Student: What is the target, and where does the binder sit on it?

Tutor: It is bacterial ClpS, an adapter that delivers proteins to the ATP-dependent Clp protease. The site spans helix, strand and loop surfaces and includes the C-terminal tail. All structures and binding outcomes here are computed predictions, not measurements.

Student: The target sequence is: MTRQNPQRGTQTLERTDLARPRMFRVLLLNDDYTPMDFVVMVLRRYFRQDEAQAQAVMLAVHQRGQGVAGVYTREIAETKAAQVVTHARQEGHPLALTVEPDGDA

The starting design, a 92-residue minibinder and our first lead, is: MKSLEEIEEFLEKSFKKFNEIYRKRTGSPINFADPVIDEAELEAKKKGLDLEELKEAIIKLAEEYAEQYGLSHPEYKKAYEEFKKALAKFLQ

Modelled complex:
Amino acid sequence: MTRQNPQRGTQTLERTDLARPRMFRVLLLNDDYTPMDFVVMVLRRYFRQDEAQAQAVMLAVHQRGQGVAGVYTREIAETKAAQVVTHARQEGHPLALTVEPDGDA
Amino acid sequence: MKSLEEIEEFLEKSFKKFNEIYRKRTGSPINFADPVIDEAELEAKKKGLDLEELKEAIIKLAEEYAEQYGLSHPEYKKAYEEFKKALAKFLQ
């Protein structure tokens, strides 16, 4: 009888809390120095956007101060943000990104 | 077995309704194919998966995402039923 297994009978808390993955959004933040074409390249290369999507997000960053680059689980979002910052610094750009919890889905 | 490109195209199509519902509920422009593929690629790197194992991981994660959202709220239920039918046909 598997009910004797404490993990099942006590509802392993971590599995119950993971019914849906916790999602995080990656935000690109505007600055006066990062070229617009670099932002478009980032969105295409790191965030799988096509040209039209990348242009629209880049304009939102420019016009509204920030734009959502994508939505991922925390580890993926943090990894992508770090990769982009590293690439930006290699090219001398101050581009900043934040990773924050997304809304309730 | 399907190619990676075919799998990506399948995910883009089959998650369209999930994307719309998520955006309506959260305001965020998710594309569910992205986290599914990226998580599978991360797993593949960590475990040394070959191409066929990567494809299997992508499909498995897609099913998990669809089920988790499909059972989480009534708005996703129809999209999940449609996803299951589309996946069964895709894998024939």

With Y76K, would the binder hold the target more firmly?

Tutor: No, far less firmly, the prediction says. The binder's Tyr76, in helix 4, hydrogen-bonds to the backbone of the target's last residue, Ala105. Lysine makes no lasting contact, and the binder's Tyr22 and Arg25 also let go of Ala105. The aromatic ring may help support this part of the binder.

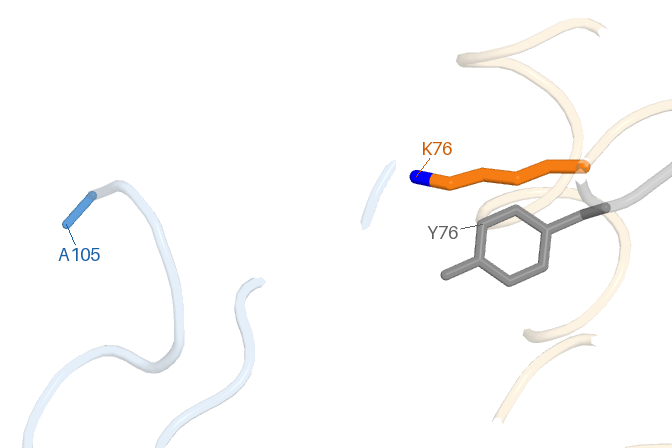
Y76K beside the target's Ala105, with the old side chain gray, the new one orange and target residues blue. Each close-up shows one of several predicted models, with close polar atoms joined by dashes; the description keeps to bonds found in a majority of the models.

Student: What would you expect from Q68S?

Tutor: Expect roughly unchanged binding. The binder's Gln68, in helix 3, rests against the target's Ala19 and Arg20. Serine keeps only Arg20, so the long side chain seems dispensable. The lead stays.

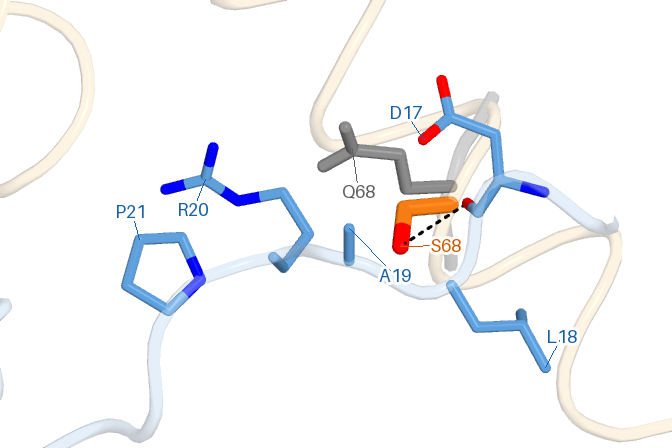
Q68S with the target's Asp17 through Pro21.

Student: Where does L42F stand relative to the current lead?

Tutor: Level with it in predicted binding, so it is not kept. In binder helix 2, phenylalanine lies against the target's Glu75 and Ile76 just as Leu42 does, though the binder's Lys46 loses its salt bridge to Glu75. The ring fits without a net gain.

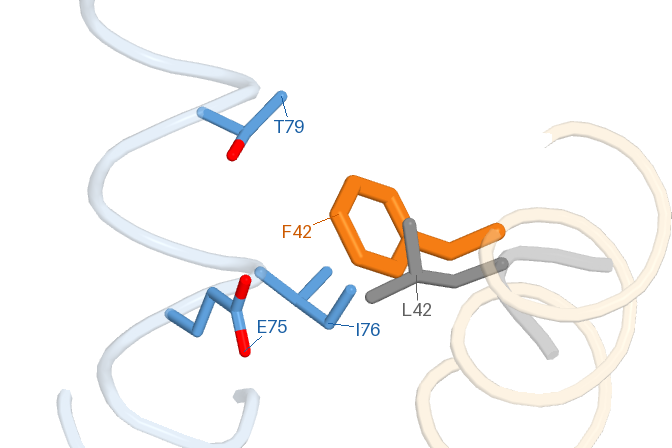
L42F with the target's Glu75, Ile76 and Thr79.

Student: What would I30K do to binding strength?

Tutor: It is predicted to weaken it severely. The binder's Ile30 sits in a loop against the target's Val71. With lysine, no reliable bound arrangement emerges, so its contacts are unknown. A charge is plausibly a poor partner for that nonpolar spot.

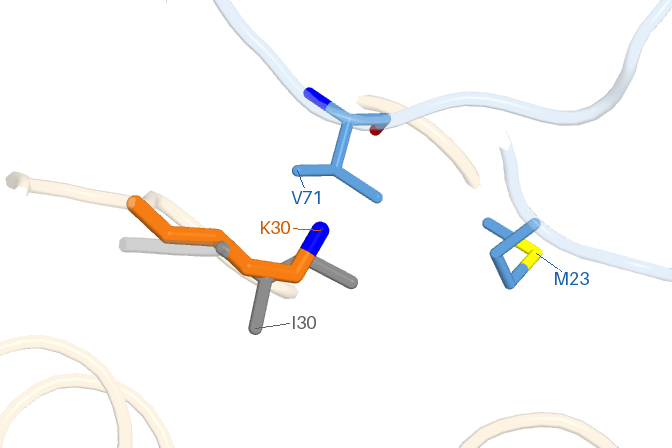
I30K with the target's Met23 and Val71.

Student: Is it true that E39K leaves binding unaffected?

Tutor: Yes, essentially, in the prediction. Glu39, in binder helix 2, hydrogen-bonds to the target's Thr73, while lysine only grazes the target's Ile76. Small changes elsewhere, including new contacts from the binder's Tyr22 and Ile30 to the target's Met23, may compensate. The lead keeps Glu39.

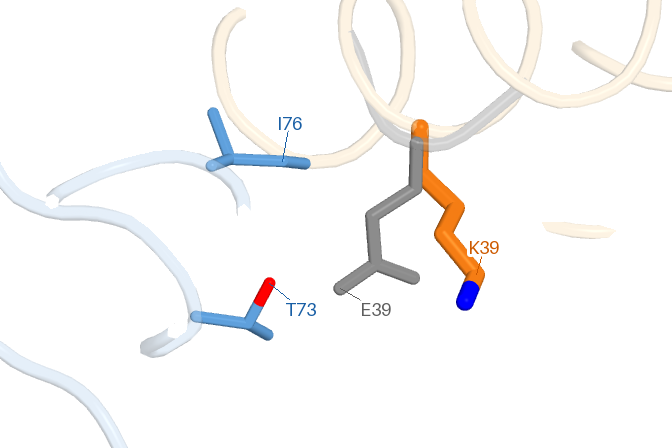
E39K with the target's Thr73 and Ile76.

Student: Is Y22N bad news for binding?

Tutor: Yes, very bad news for predicted binding. Tyr22, in binder helix 1, hydrogen-bonds to the target's Asp102 and presses against both it and Ala105. The asparagine variant has no trustworthy placement on the target. Asparagine can hydrogen-bond too, but presumably lacks the reach and broad face needed here.

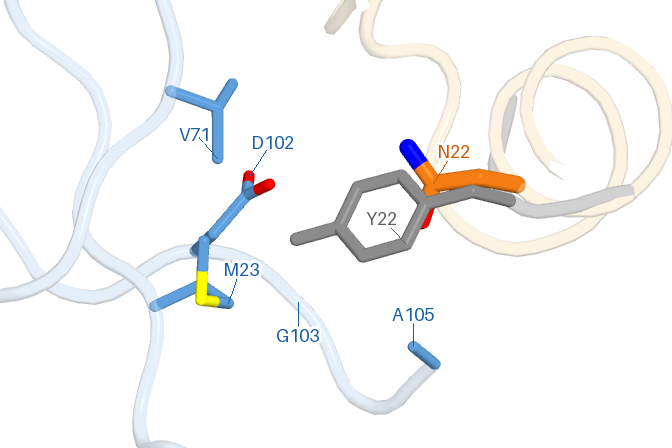
Y22N laid onto the earlier design's pose, with the target's Met23, Val71, Asp102, Gly103 and Ala105.

Student: Would D38M give a firmer hold?

Tutor: No, a much looser one is predicted. Asp38, in binder helix 2, forms salt bridges with the target's Arg48 and Lys80. Methionine touches the target's Ile76 and Lys80 but cannot pair with a charge, and the binder's Arg25 and Thr26 lose Ala105. The binder's Glu8 picks up Arg48, evidently a poor substitute for an acid between the two basic residues.

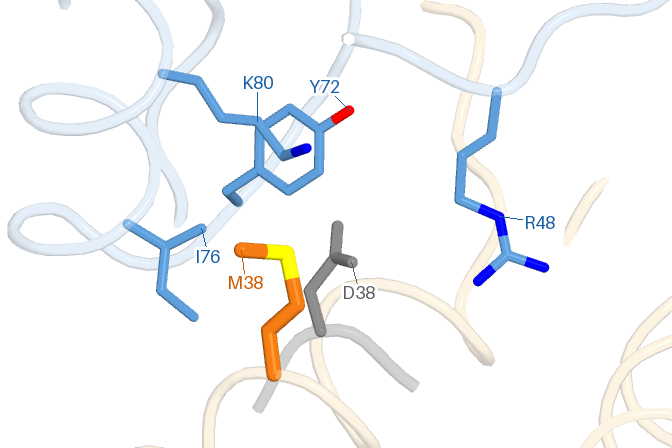
D38M with the target's Arg48, Tyr72, Ile76 and Lys80.

Student: What should I expect from L42I?

Tutor: Expect weaker binding. Where the binder's Leu42 covers the target's Glu75 and Ile76, isoleucine just brushes Ile76. Since phenylalanine is tolerated, reach probably matters: isoleucine branches close to the backbone and extends less bulk toward the target. Leu42 stays.

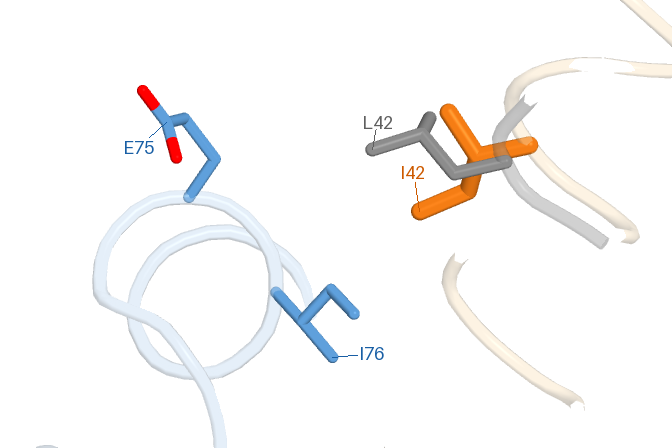
L42I with the target's Glu75 and Ile76.

Student: Where does I30W stand against the current lead?

Tutor: Far behind in predicted binding. Tryptophan spreads from the target's Val71 onto Gly70 and Tyr72, but the binder shifts. Its Tyr22 and Arg25 leave the target's Ala105, with Arg25 pairing with Asp104 instead. Taken with lysine, this suggests the position needs a side chain both nonpolar and compact.

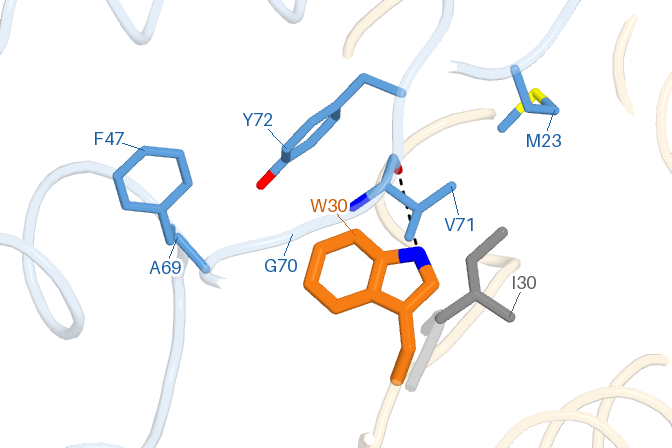
I30W with the target's Met23, Phe47 and Ala69 through Tyr72.

Student: What would Q68A do to binding, if anything?

Tutor: Strengthen it, by the prediction, and this variant becomes the current lead. Alanine touches the target's Leu18 and Arg20, where glutamine touches Ala19 and Arg20, and the binder's Tyr65 gains the target's Met23. Small size alone cannot explain it, since serine brings no gain. Alanine's nonpolar methyl and its preference for helices may help seat helix 3 against this loop.

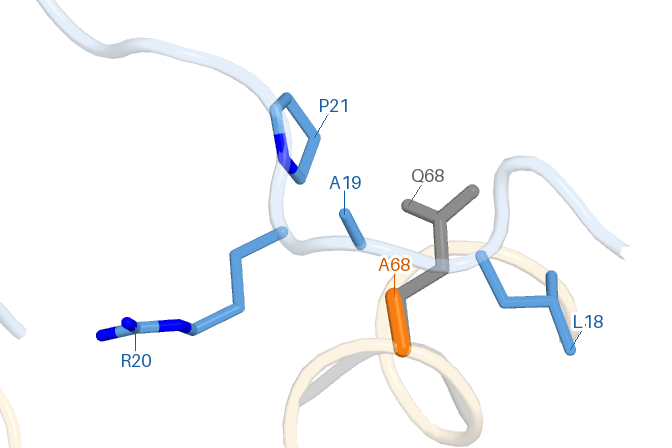
Q68A, with the old binder laid onto the new pose, beside the target's Leu18 through Pro21.

Student: Is it true that E41Q makes no difference?

Tutor: Yes, predicted binding is essentially unaffected, and the lead stays. Glu41, in binder helix 2, has a salt bridge to the target's Arg48, whereas glutamine finds no stable partner. That bridge seems secondary, perhaps because the binder's Asp38 already pairs with the arginine.

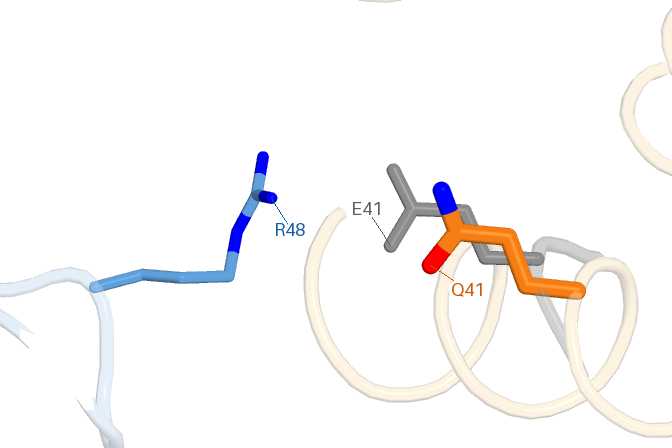
E41Q with the target's Arg48.

Student: Is R25E bad news?

Tutor: Neither good nor bad in the prediction, so it is not adopted. The binder's Arg25, in helix 1, hydrogen-bonds to the backbone of the target's Ala105 but lies near the like-charged target Arg20. Glutamate makes a salt bridge to Arg20, while the binder's Tyr22 and Thr26 join it in leaving Ala105. The gain and losses appear to cancel.

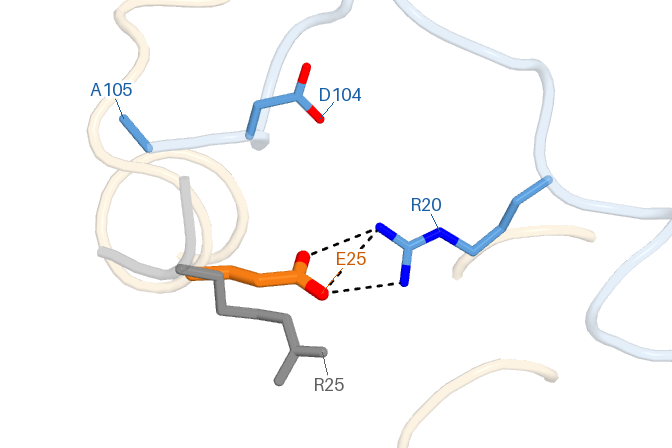
R25E with the target's Arg20, Asp104 and Ala105.

Student: Would the binder hold on more firmly with S28R?

Tutor: No, far less firmly, as modelled. The binder's loop residue Ser28 hydrogen-bonds to the target's Asp102. Arginine makes a salt bridge there and touches the target's Val68, but it also approaches the target's own Arg25. The binder shifts, and its Pro29 loses Val68. Bulk and charge repulsion probably outweigh the new bridge.

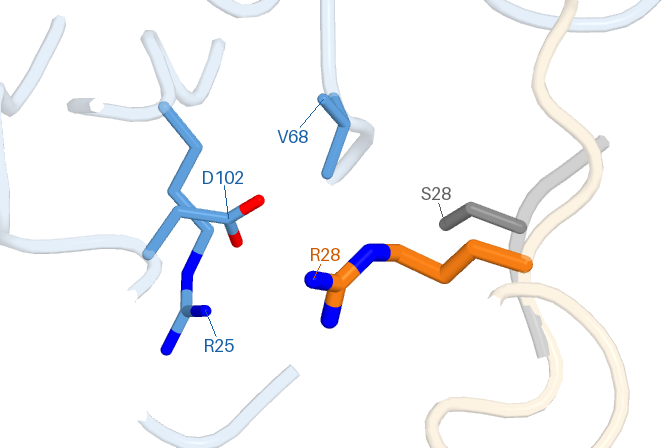
S28R, with the old binder laid onto the new pose, beside the target's Arg25, Val68 and Asp102.

Student: What would you expect from I37V?

Tutor: Expect about the same binding. Ile37, in binder helix 2, leans on the target's Arg48, which the shorter valine scarcely reaches. The binder shifts without an evident penalty, so this contact appears minor. The lead keeps Ile37.

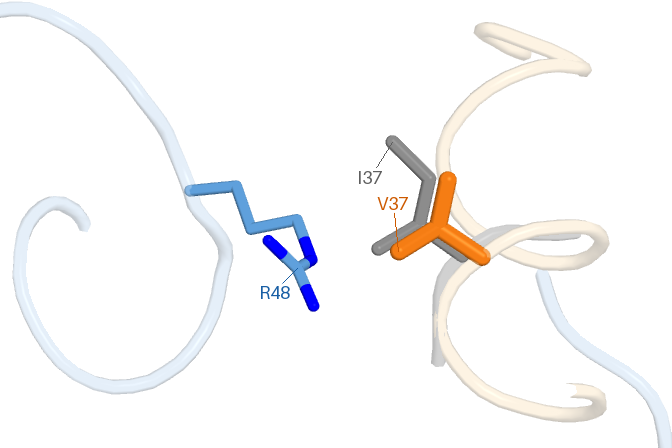
I37V with the target's Arg48.

Student: Where does E67D stand?

Tutor: Behind the current lead in predicted binding. Glu67, in binder helix 3, lies against the target's Leu18, and aspartate, one carbon shorter, loses that contact. The binder's Tyr22, Arg25 and Thr26 also lose some contact with the target's Ala105. With charge unchanged, shorter reach or aspartate's poorer fit in helices may be responsible.

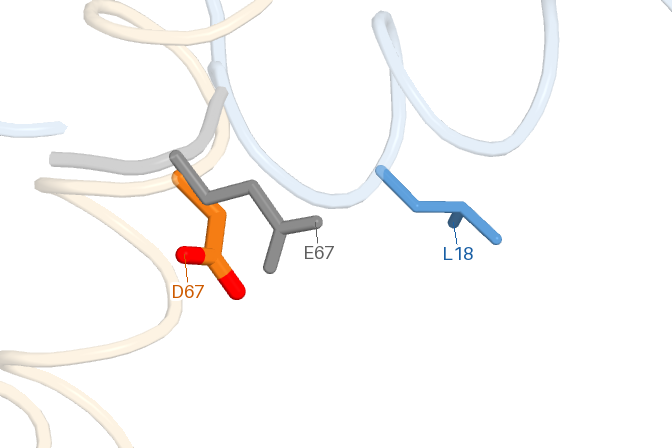
E67D with the target's Leu18.

Student: What would D34N do to binding strength?

Tutor: It is predicted to strengthen it, and this variant becomes the current lead. Both aspartate and asparagine, in binder helix 2, rest against the target's Arg48 without a salt bridge. The binder's Asp38 gains closer contact with the target's Lys80, while its Tyr76 loses the hydrogen bond to Ala105. These contacts do not clearly explain the gain, though removing a negative charge near Asp38 may help.

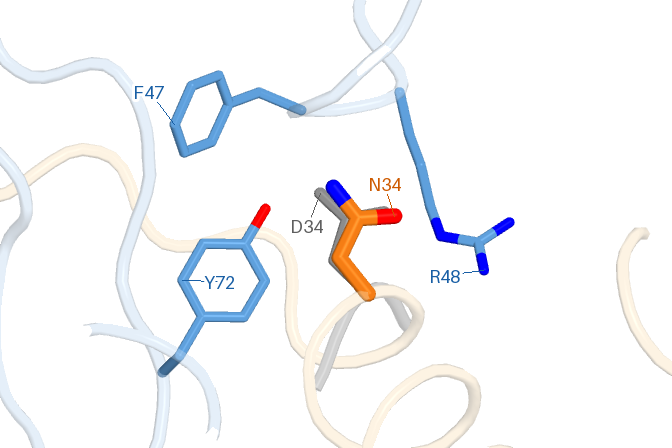
D34N with the target's Phe47, Arg48 and Tyr72.

Student: Which design is best overall?

Tutor: The one carrying Q68A+D34N, predicted to bind far better than the start, with a confidently modelled interface. Its sequence is: MKSLEEIEEFLEKSFKKFNEIYRKRTGSPINFANPVIDEAELEAKKKGLDLEELKEAIIKLAEEYAEAYGLSHPEYKKAYEEFKKALAKFLQ

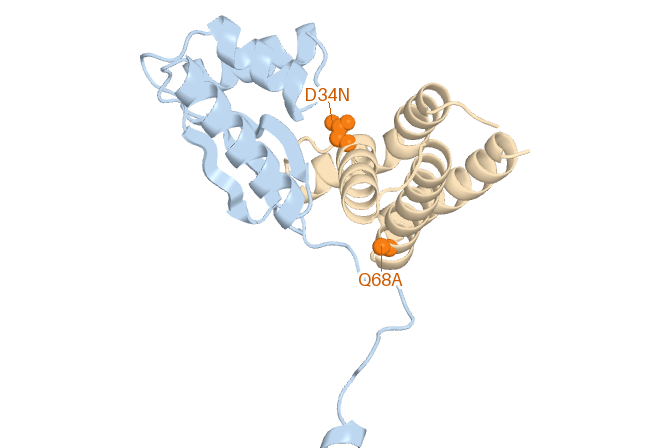
The final complex, with the target pale blue, the binder pale orange and the changed side chains as orange spheres.

Student: So what does this target want from a binder?

Tutor: The predictions favor a binder with Tyr22 and a small polar Ser28 at the target's Asp102, a compact nonpolar Ile30 on the target's Val71, and an acidic Asp38 between the target's Arg48 and Lys80. Binder position 42 needs enough reach to cover the target's Glu75 and Ile76, as leucine or phenylalanine has. Along the target's Leu18 to Arg20 loop, they favor the binder's Glu67 and Ala68, and beside Arg48, a neutral Asn34. The binder's Tyr76 is worth keeping, although its hydrogen bond seems dispensable.

Binder positions 25, 37, 39 and 41 tolerate the mutations tried. The predictions argue against lysine at 30 or 76, bulky replacements at 28 or 30, shorter reach at 22, 42 or 67, and losing the charge at 38. An added contact is no assurance of better predicted binding, especially when the binder moves to make room for it.